Q: The target is the transcriptional antiterminator Rof from Phaeodactylibacter sp., or possibly one domain of it: MPTPEKYIPIDCNFYDRIEAAIVQRRIVRLEYRDAEGQATSAETKLQDTQTKAGEEFLLLPSGEQIRMDRILSLDGVPVPKSC

The starting binder is an antibody Fv, numbered sequentially along each chain: VH: QVQLPESGPRLVKPSETLSLTCSVSGESIDGDYAYDTWIRQHPGKGLEWIGNIFHGGSAFYSPSLKTRLTISIDTSKNQFYLRLNSATAADTAVYYCARRTFELDPDTNDIKIKDVWGQGTTVTVSS VL: DIVMTQSPLSLPVTPGEPASISCRSSQSLVTSYGNNYLDWYLQKPGQSPQLLIYLASNRASGVPDRFSGSGSGTYFTLKISRVEAEDVGVYYCMQQKQYPYTFGQGTKVEIK

Structure prediction before any mutation:
């Protein structure tokens, strides 16, 4: 049974797509779970990635930080399930 | 082949909860690169999006329905659900479930989209 | 909400002739890399909707090449190069740029 809040790294190929979007400075459509667990949608550039205590985060220009395993989709394409 | 039969009561009394089940057959509901959707169609009218759900249980809802609406998933039964509280006559419609899957070409990164829709189930909200 | 407006709402056709349906959105459906989040569906009489075109111009698997989609931003067109009897039904455009996803009112295509 998966443990809530335990970090599960996302698929490496999908991580590479996130990094490419950061380098390209393109505006993406992002669906994710926010810190309260609510499904949220944004149209935004992706600013950077950051690793904290073994967990990977996506940084938005708004200052919001999203733990990568809470990303639901990028440009309408669902993120593969982490195993 | 993938099929999405809808099921649930065809008649719902006003103020009661409209509850529907979509059973996914032919593939696992929690497969990669997929999400599931509820859509409805009022008598003689067009299509209305109700909401999406991702296999982890996170859902997006139509704002006009959000306060009454829950979409949920049970991966062990390969089903996802619609619950619409406080039903009124305005909720009378044909309800469809649909599944969108994505195929990623690893060489070109091109994405192909495939939709599968259920046959639809008519729900009447009436005294 | 993004409002989707189709024209015409009723389209009587003669088999073998071309047909064209337009869809206009109240807001742009394009992103910075040119993706247009606009799909076309056909609902044949007595059937569920089926996907014809995704991302404005991509034909879904199994859809005949007489169907084509074009357009960008706020104006989109679905064309049928030579209408066949099996093409009758109601055609819908739908945007998936932002929630809530919204459909056009539908265009009923029927044989004269």
């Amino acid at each position: 049974m998966p443990t809530p809040e335990k970090y599960i790294p996302i698929d490496c190929n999908f991580y590479d797509r996130i990094e490419a979007a950061i380098v390209q400075r393109r505006i993406v459509r992002l669906e994710y779970r926010d810190a309260e667990g609510q499904a949220t949608s944004a149209e935004t550039k992706l600013q950077d990635t950051q690793t904290k205590a073994g967990e990977e985060f996506l940084l938005l220009p708004s200052g919001e930080q999203i733990r990568m395993d809470r990303i639901l989709s990028l440009d309408g394409v669902p993120v593969p399930k982490s195993c | 082949q993938v099929q999405l039969p809808e099921s649930g009561p065809r008649l719902v009394k006003p103020s009661e909860t409209l509850s529907l089940t979509c059973s996914v057959s032919g593939e696992s509901i929690d497969g990669d690169y997929a999400y599931d959707t509820w859509i409805r169609q009022h008598p003689g009218k067009g299509l209305e999006w109700i909401g999406n759900i991702f296999h982890g249980g996170s859902a997006f809802y139509s704002p006009s329905l959000k306060t009454r609406l829950t979409i949920s998933i049970d991966t062990s039964k390969n089903q996802f659900y619609l619950r619409l509280n406080s039903a009124t006559a305005a909720d009378t419609a044909v309800y469809y479930c649909a599944r969108r899957t994505f195929e990623l070409d690893p060489d070109t990164n091109d994405i192909k989209i495939k939709d599968v829709w259920g046959q639809g189930t008519t729900v009447t909200v009436s005294s | 909400d993004i409002v989707m407006t189709q024209s015409p709402l009723s389209l009587p056709v003669t088999p073998g002739e071309p047909a064209s349906i337009s869809c206009r959105s109240s807001q742009s459906l394009v992103t910075s890399y040119g993706n247009n989040y606009l799909d076309w569906y056909l609902q044949k009489p007595g059937q569920s909707p089926q996907l014809l075109i995704y991302l404005a111009s991509n034909r879904a698997s199994g859809v005949p090449d007489r169907f084509s989609g074009s357009g960008s931003g706020t104006y989109f067109t679905l064309k049928i190069s030579r209408v066949e009897a099996e093409d009758v039904g109601v055609y819908y455009c739908m945007q998936q740029k932002q929630y809530p996803y919204t459909f056009g009112q539908g265009t009923k295509v029927e044989i004269k």

Where does it sit?

A: Across the target's strands around R29, E31, S41 and L72, and the loops at R26–I27 and D75–S82. Every structure and binding effect here is a computational prediction, not a measurement.

Q: Heavy-chain A59, in CDR-H2, grazes target A39. Is A59L likely to gain or lose affinity?

A: Likely to lose a great deal. No reliable pose emerges, so the cause is uncertain, but leucine may be too bulky here.

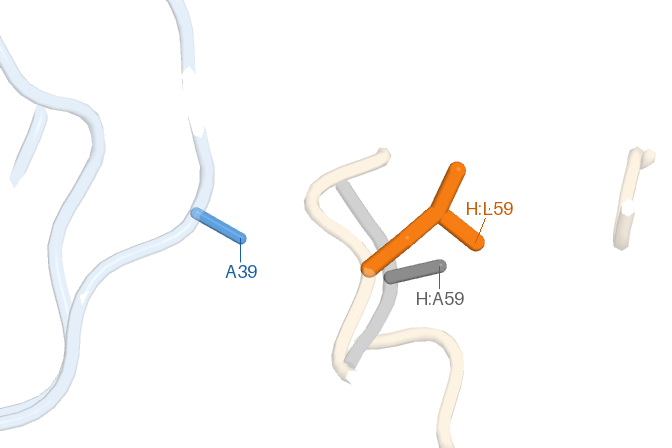
Heavy-chain A59L laid onto the earlier pose near target A39, with the old side chain gray, the new orange and target residues blue. Here and below, any dashes link polar atoms that lie close in one sampled model; the description keeps to bonds found in a majority of the models.

Q: In CDR-H1, heavy-chain Y33 rests on target V77 and P80, and Y35 on target P78. If we make Y33S/Y35R, do we lose affinity?

A: Yes, predicted affinity falls sharply, and the pose becomes uncertain. Aromatic rings probably suit this valine and proline surface, though neither replacement can be blamed alone.

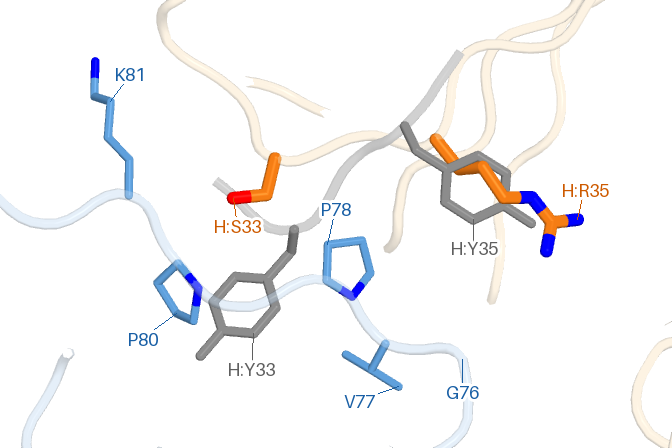
Heavy-chain Y33S/Y35R laid onto the earlier pose beside target V77, P78 and P80.

Q: Heavy-chain N109 has no lasting target contact, and light-chain S32 hydrogen-bonds to the backbone of target I27. With N109A/S32D, does the binder hold on differently?

A: Yes, it is predicted to hold on better, and this becomes the current lead. Light-chain D32 keeps the bond and also presses against I27, while heavy-chain A109 makes no steady contact. Light-chain Y99 loses its hydrogen bond to target E31. Aspartate may suit the nearby positive target R26, but the credit belongs to the pair.

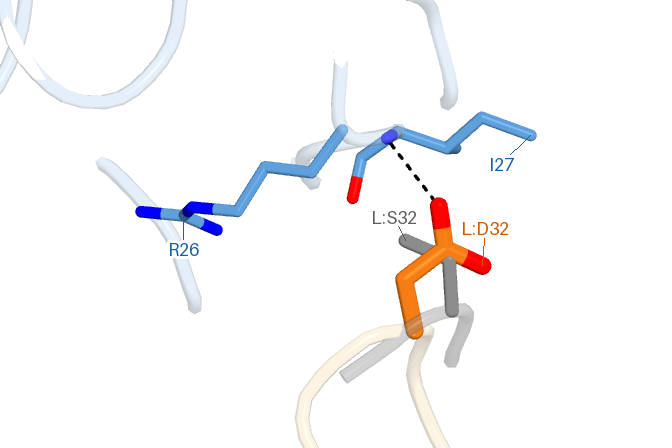
Light-chain S32D beside target R26 and I27.

Q: Back to heavy-chain A59 and its faint touch on target A39. Is A59M bad news for binding?

A: Yes, predicted binding suffers badly, with no dependable pose. Flexible methionine fares like leucine, suggesting this position needs to stay small.

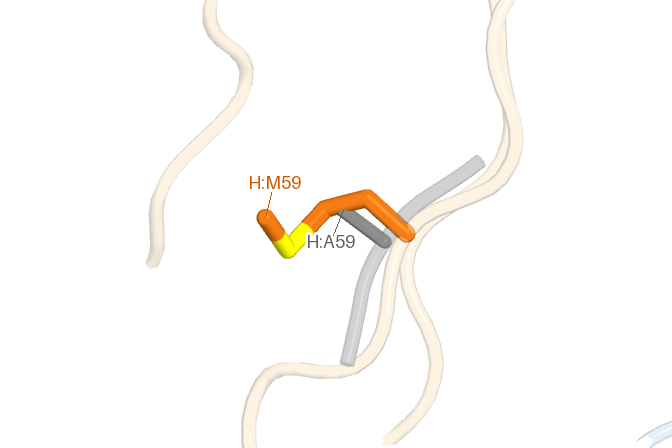
Heavy-chain A59M, with no target residue close enough to draw.

Q: Heavy-chain F102, in CDR-H3, lies against target G76, V77 and P78. How would binding shift with F102T?

A: It would likely weaken greatly. The candidate has no convincing pose; threonine is presumably too small and polar to cover that loop.

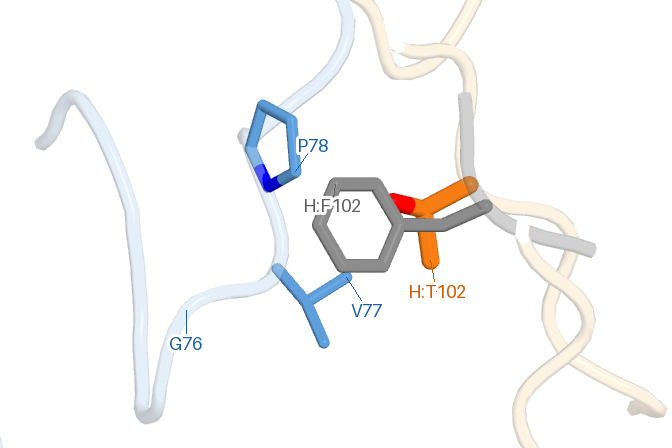
Heavy-chain F102T beside target G76, V77 and P78.

Q: Heavy-chain F60 spans target E31, A39, T40, S41 and L72. Light-chain Y33 touches target R26 and hydrogen-bonds to the backbone of target Q24. Is F60L/Y33F likely to gain or lose affinity?

A: Likely to lose heavily. Heavy-chain L60 no longer reaches A39 or L72, and light-chain F33 touches Q24 and R26 without the hydrogen bond. Reduced coverage of the strands is a plausible cause, but the effects are not separated.

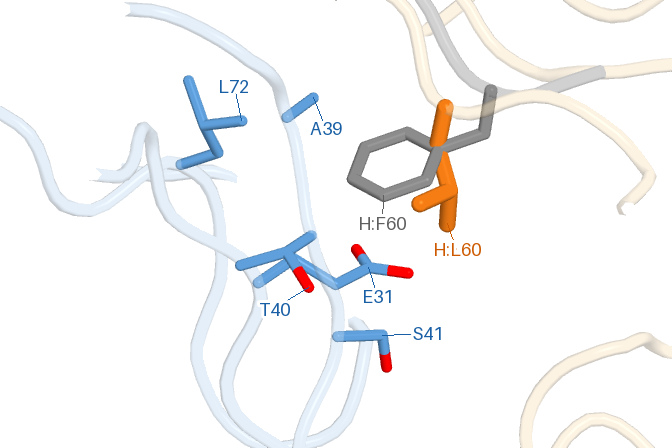
Heavy-chain F60L among target E31, A39, T40, S41 and L72.

Q: If we make only light-chain Y33N, replacing that tyrosine beside target Q24 and R26, do we lose affinity?

A: No, the prediction is a gain, making this the current lead. Asparagine only brushes target R26 and D75, while light-chain D32 now settles against R26. A smaller neighbour may give it room, though the contacts explain the gain only partly.

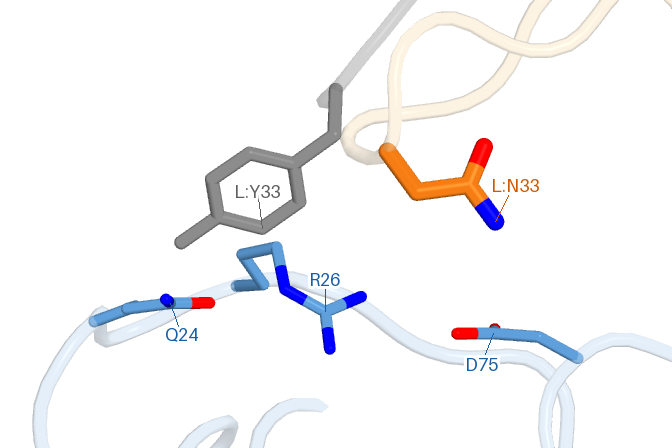
Light-chain Y33N near target Q24, R26 and D75.

Q: Heavy-chain F60 still covers the strands from target E31 to L72. Does F60W change the binder's hold?

A: Yes, it is expected to lose much of its hold. Tryptophan reaches the same residues and hydrogen-bonds to target S41, but heavy-chain S58 comes away from target R33 and L72. The larger ring probably disturbs a close fit.

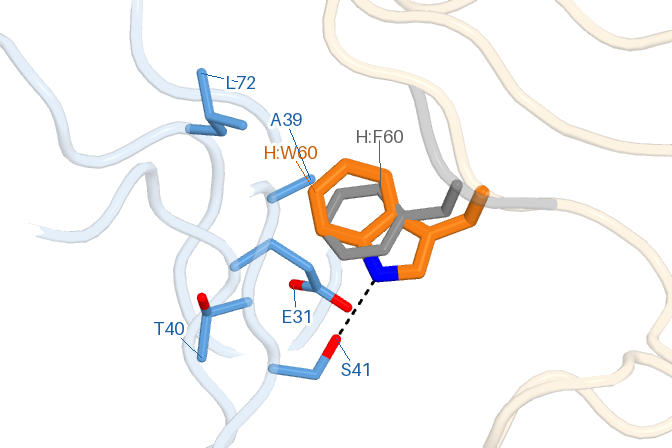
Heavy-chain F60W among target E31, A39, T40, S41 and L72.

Q: Heavy-chain A109 has no steady target contact, and light-chain N33 skims target R26 and D75. Is A109D/N33Y bad news?

A: Yes, predicted binding suffers. The tyrosine returns to R26, and the aspartate finds no stable partner. This fits the earlier preference for asparagine, although the added charge could also contribute.

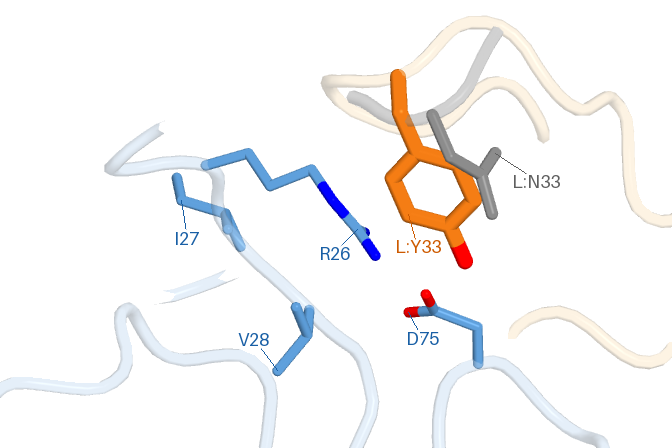
Light-chain N33Y near target R26, I27, V28 and D75.

Q: Heavy-chain L104, in CDR-H3, just reaches target R17. How would binding shift with L104F?

A: It would probably not shift, so the current lead stays. Phenylalanine makes no lasting contact, suggesting that extra bulk here goes unused.

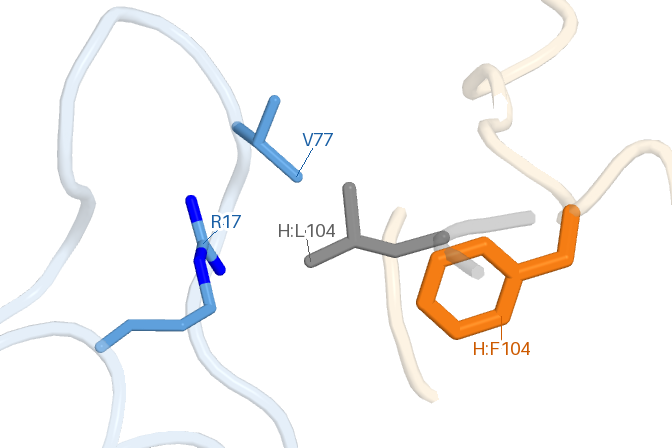
Heavy-chain L104F with target R17 and V77.

Q: Heavy-chain F54, in CDR-H2, sits against target L72, S73 and P78. Is F54M likely to gain or lose affinity?

A: Likely neither, and it is not carried forward. Methionine keeps only L72, while heavy-chain S58 gains a hydrogen bond to target R33 and light-chain Y37 loses one to target D75. Gains and losses may roughly cancel.

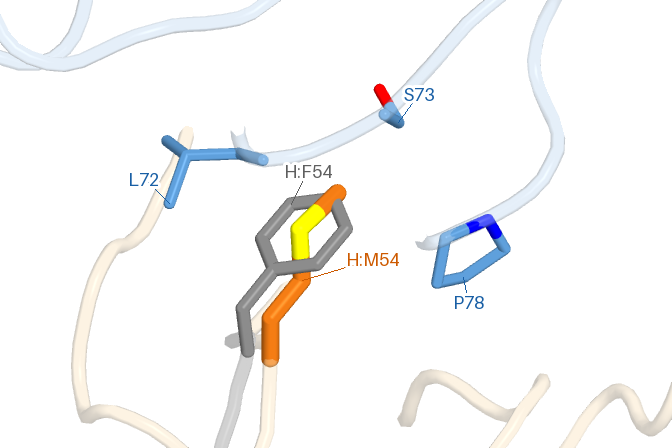
Heavy-chain F54M beside target L72, S73 and P78.

Q: Light-chain N33 lightly touches target R26 and D75. Light-chain K97 forms a salt bridge with target E43 and a backbone hydrogen bond to target R29. If we make N33Y/K97R, do we lose affinity?

A: No, predicted affinity is kept, and the current lead stands. Arginine preserves both interactions but brings positive charge close to R29. Tyrosine contacts R26 and hydrogen-bonds to D75, while light-chain D32 leaves R26. Tyrosine's cost may therefore depend on its surroundings.

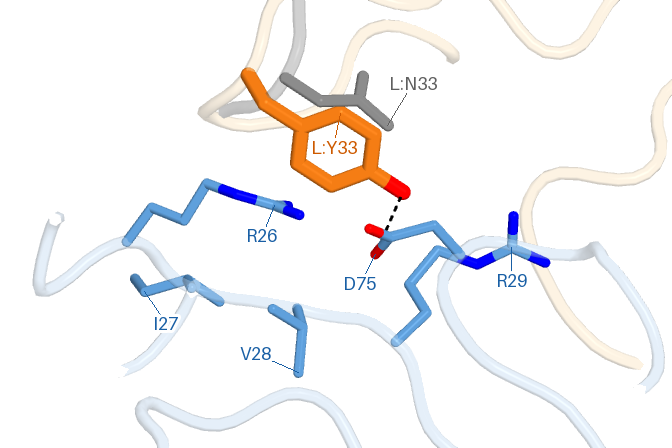
Light-chain N33Y near target R26, R29 and D75.

Q: Light-chain Y101, in CDR-L3, hydrogen-bonds to target R29. Does Y101E change the binder's hold?

A: Yes, it is predicted to lose hold. Glutamate forms no steady contact, despite R29's opposite charge. It may be too short, or repelled by target E31.

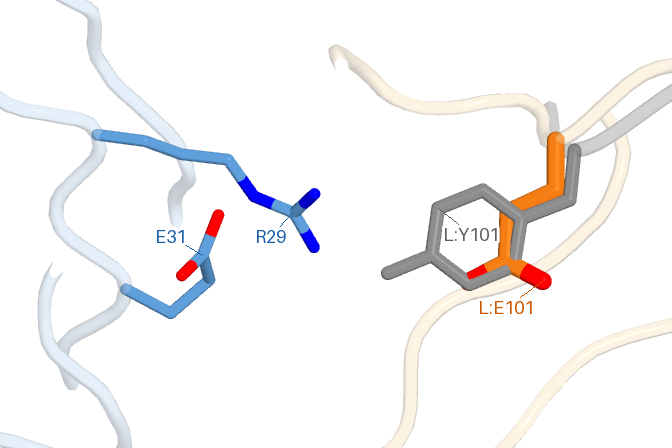
Light-chain Y101E near target R29 and E31.

Q: Heavy-chain H55, in CDR-H2, leans on target K81. Is H55L bad news?

A: No, the prediction is neutral, so histidine stays. Leucine also leans on K81, suggesting that simple contact with lysine's hydrocarbon stem is enough.

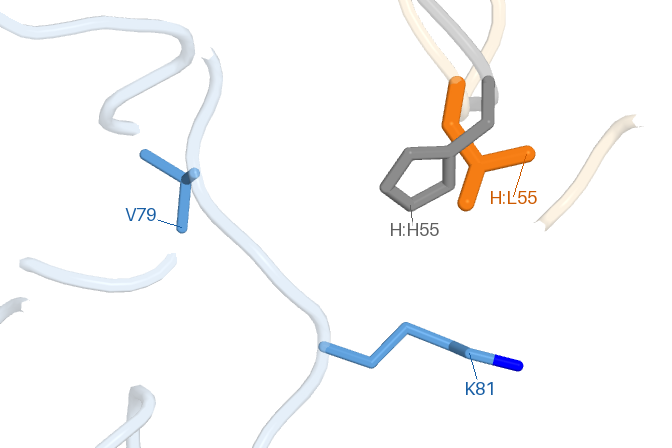
Heavy-chain H55L beside target V79 and K81.

Q: Light-chain T31, in CDR-L1, has no consistent target contact. How would binding shift with T31L?

A: It would probably strengthen, and this becomes the current lead. Leucine reaches target R29 and D75, and light-chain Y101 again lies against R29. The longer side chain seems to fill unused space along the nonpolar parts of these charged residues.

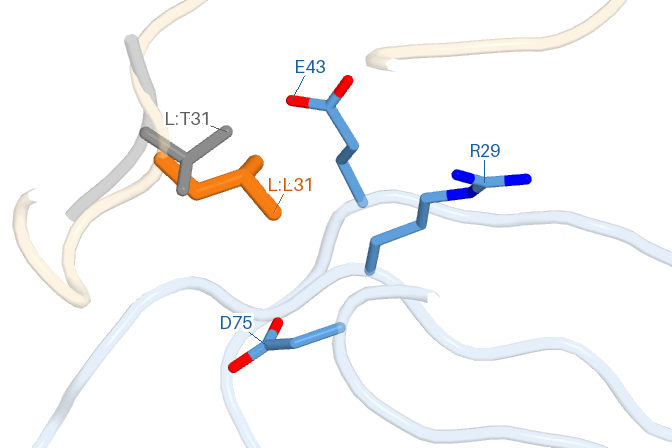
Light-chain T31L near target R29, E43 and D75.

Q: Heavy-chain D32 touches target P80 and hydrogen-bonds to target K81's backbone. Light-chain D32 touches target R26 and I27, bonding to the latter's backbone. Is heavy-chain D32G with light-chain D32S likely to gain or lose affinity?

A: Likely neither, so the pair is set aside. Glycine only grazes P80 and K81, while serine keeps the I27 bond and adds one to R26. Heavy-chain Y33 gains a hydrogen bond to target D11, and light-chain N33 loses one to target D75. These trades may balance.

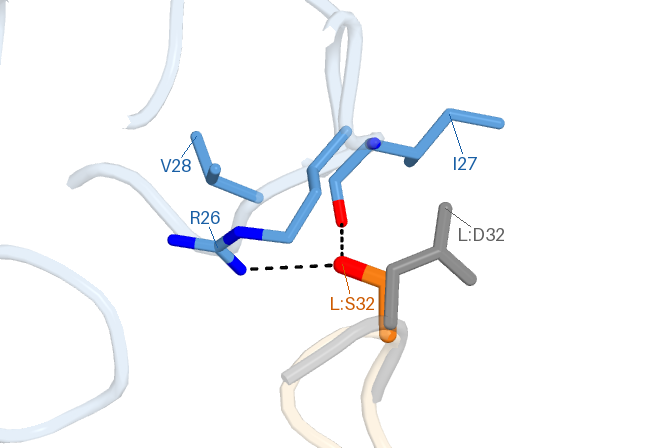
Light-chain D32S beside target R26, I27 and V28.

Q: Which design is best overall?

A: The one carrying heavy-chain N109A and light-chain T31L/S32D/Y33N. It is predicted to bind far better than the start, with a confidently modelled interface: VH: QVQLPESGPRLVKPSETLSLTCSVSGESIDGDYAYDTWIRQHPGKGLEWIGNIFHGGSAFYSPSLKTRLTISIDTSKNQFYLRLNSATAADTAVYYCARRTFELDPDTADIKIKDVWGQGTTVTVSS VL: DIVMTQSPLSLPVTPGEPASISCRSSQSLVLDNGNNYLDWYLQKPGQSPQLLIYLASNRASGVPDRFSGSGSGTYFTLKISRVEAEDVGVYYCMQQKQYPYTFGQGTKVEIK

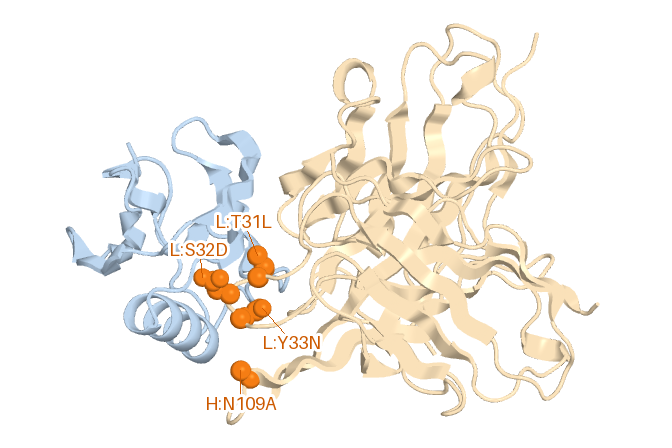
The whole final complex, with the target pale blue, the binder pale orange and side chains that differ from the start as orange spheres.

Q: What does this target want from a binder?

A: The predictions favor aromatic cover over the target's G76–P80 loop, from heavy-chain F102 and the Y33 and Y35 pair, and phenylalanine at heavy-chain 60 across the strands. On the light chain, they favor Y101 against target R29, a positive residue at 97 facing target E43, and leucine at 31 against target R29 and D75. Compact, polar residues suit light-chain 32 and 33, bonding to the target's I27 backbone and D75. Heavy-chain 54, 55 and 104 tolerate the hydrophobic alternatives tried, without benefit.

The predictions argue against enlarging heavy-chain A59 or F60, stripping rings from the contacts with the proline-rich loop, and trading light-chain Y101 for an acid merely because an arginine is near.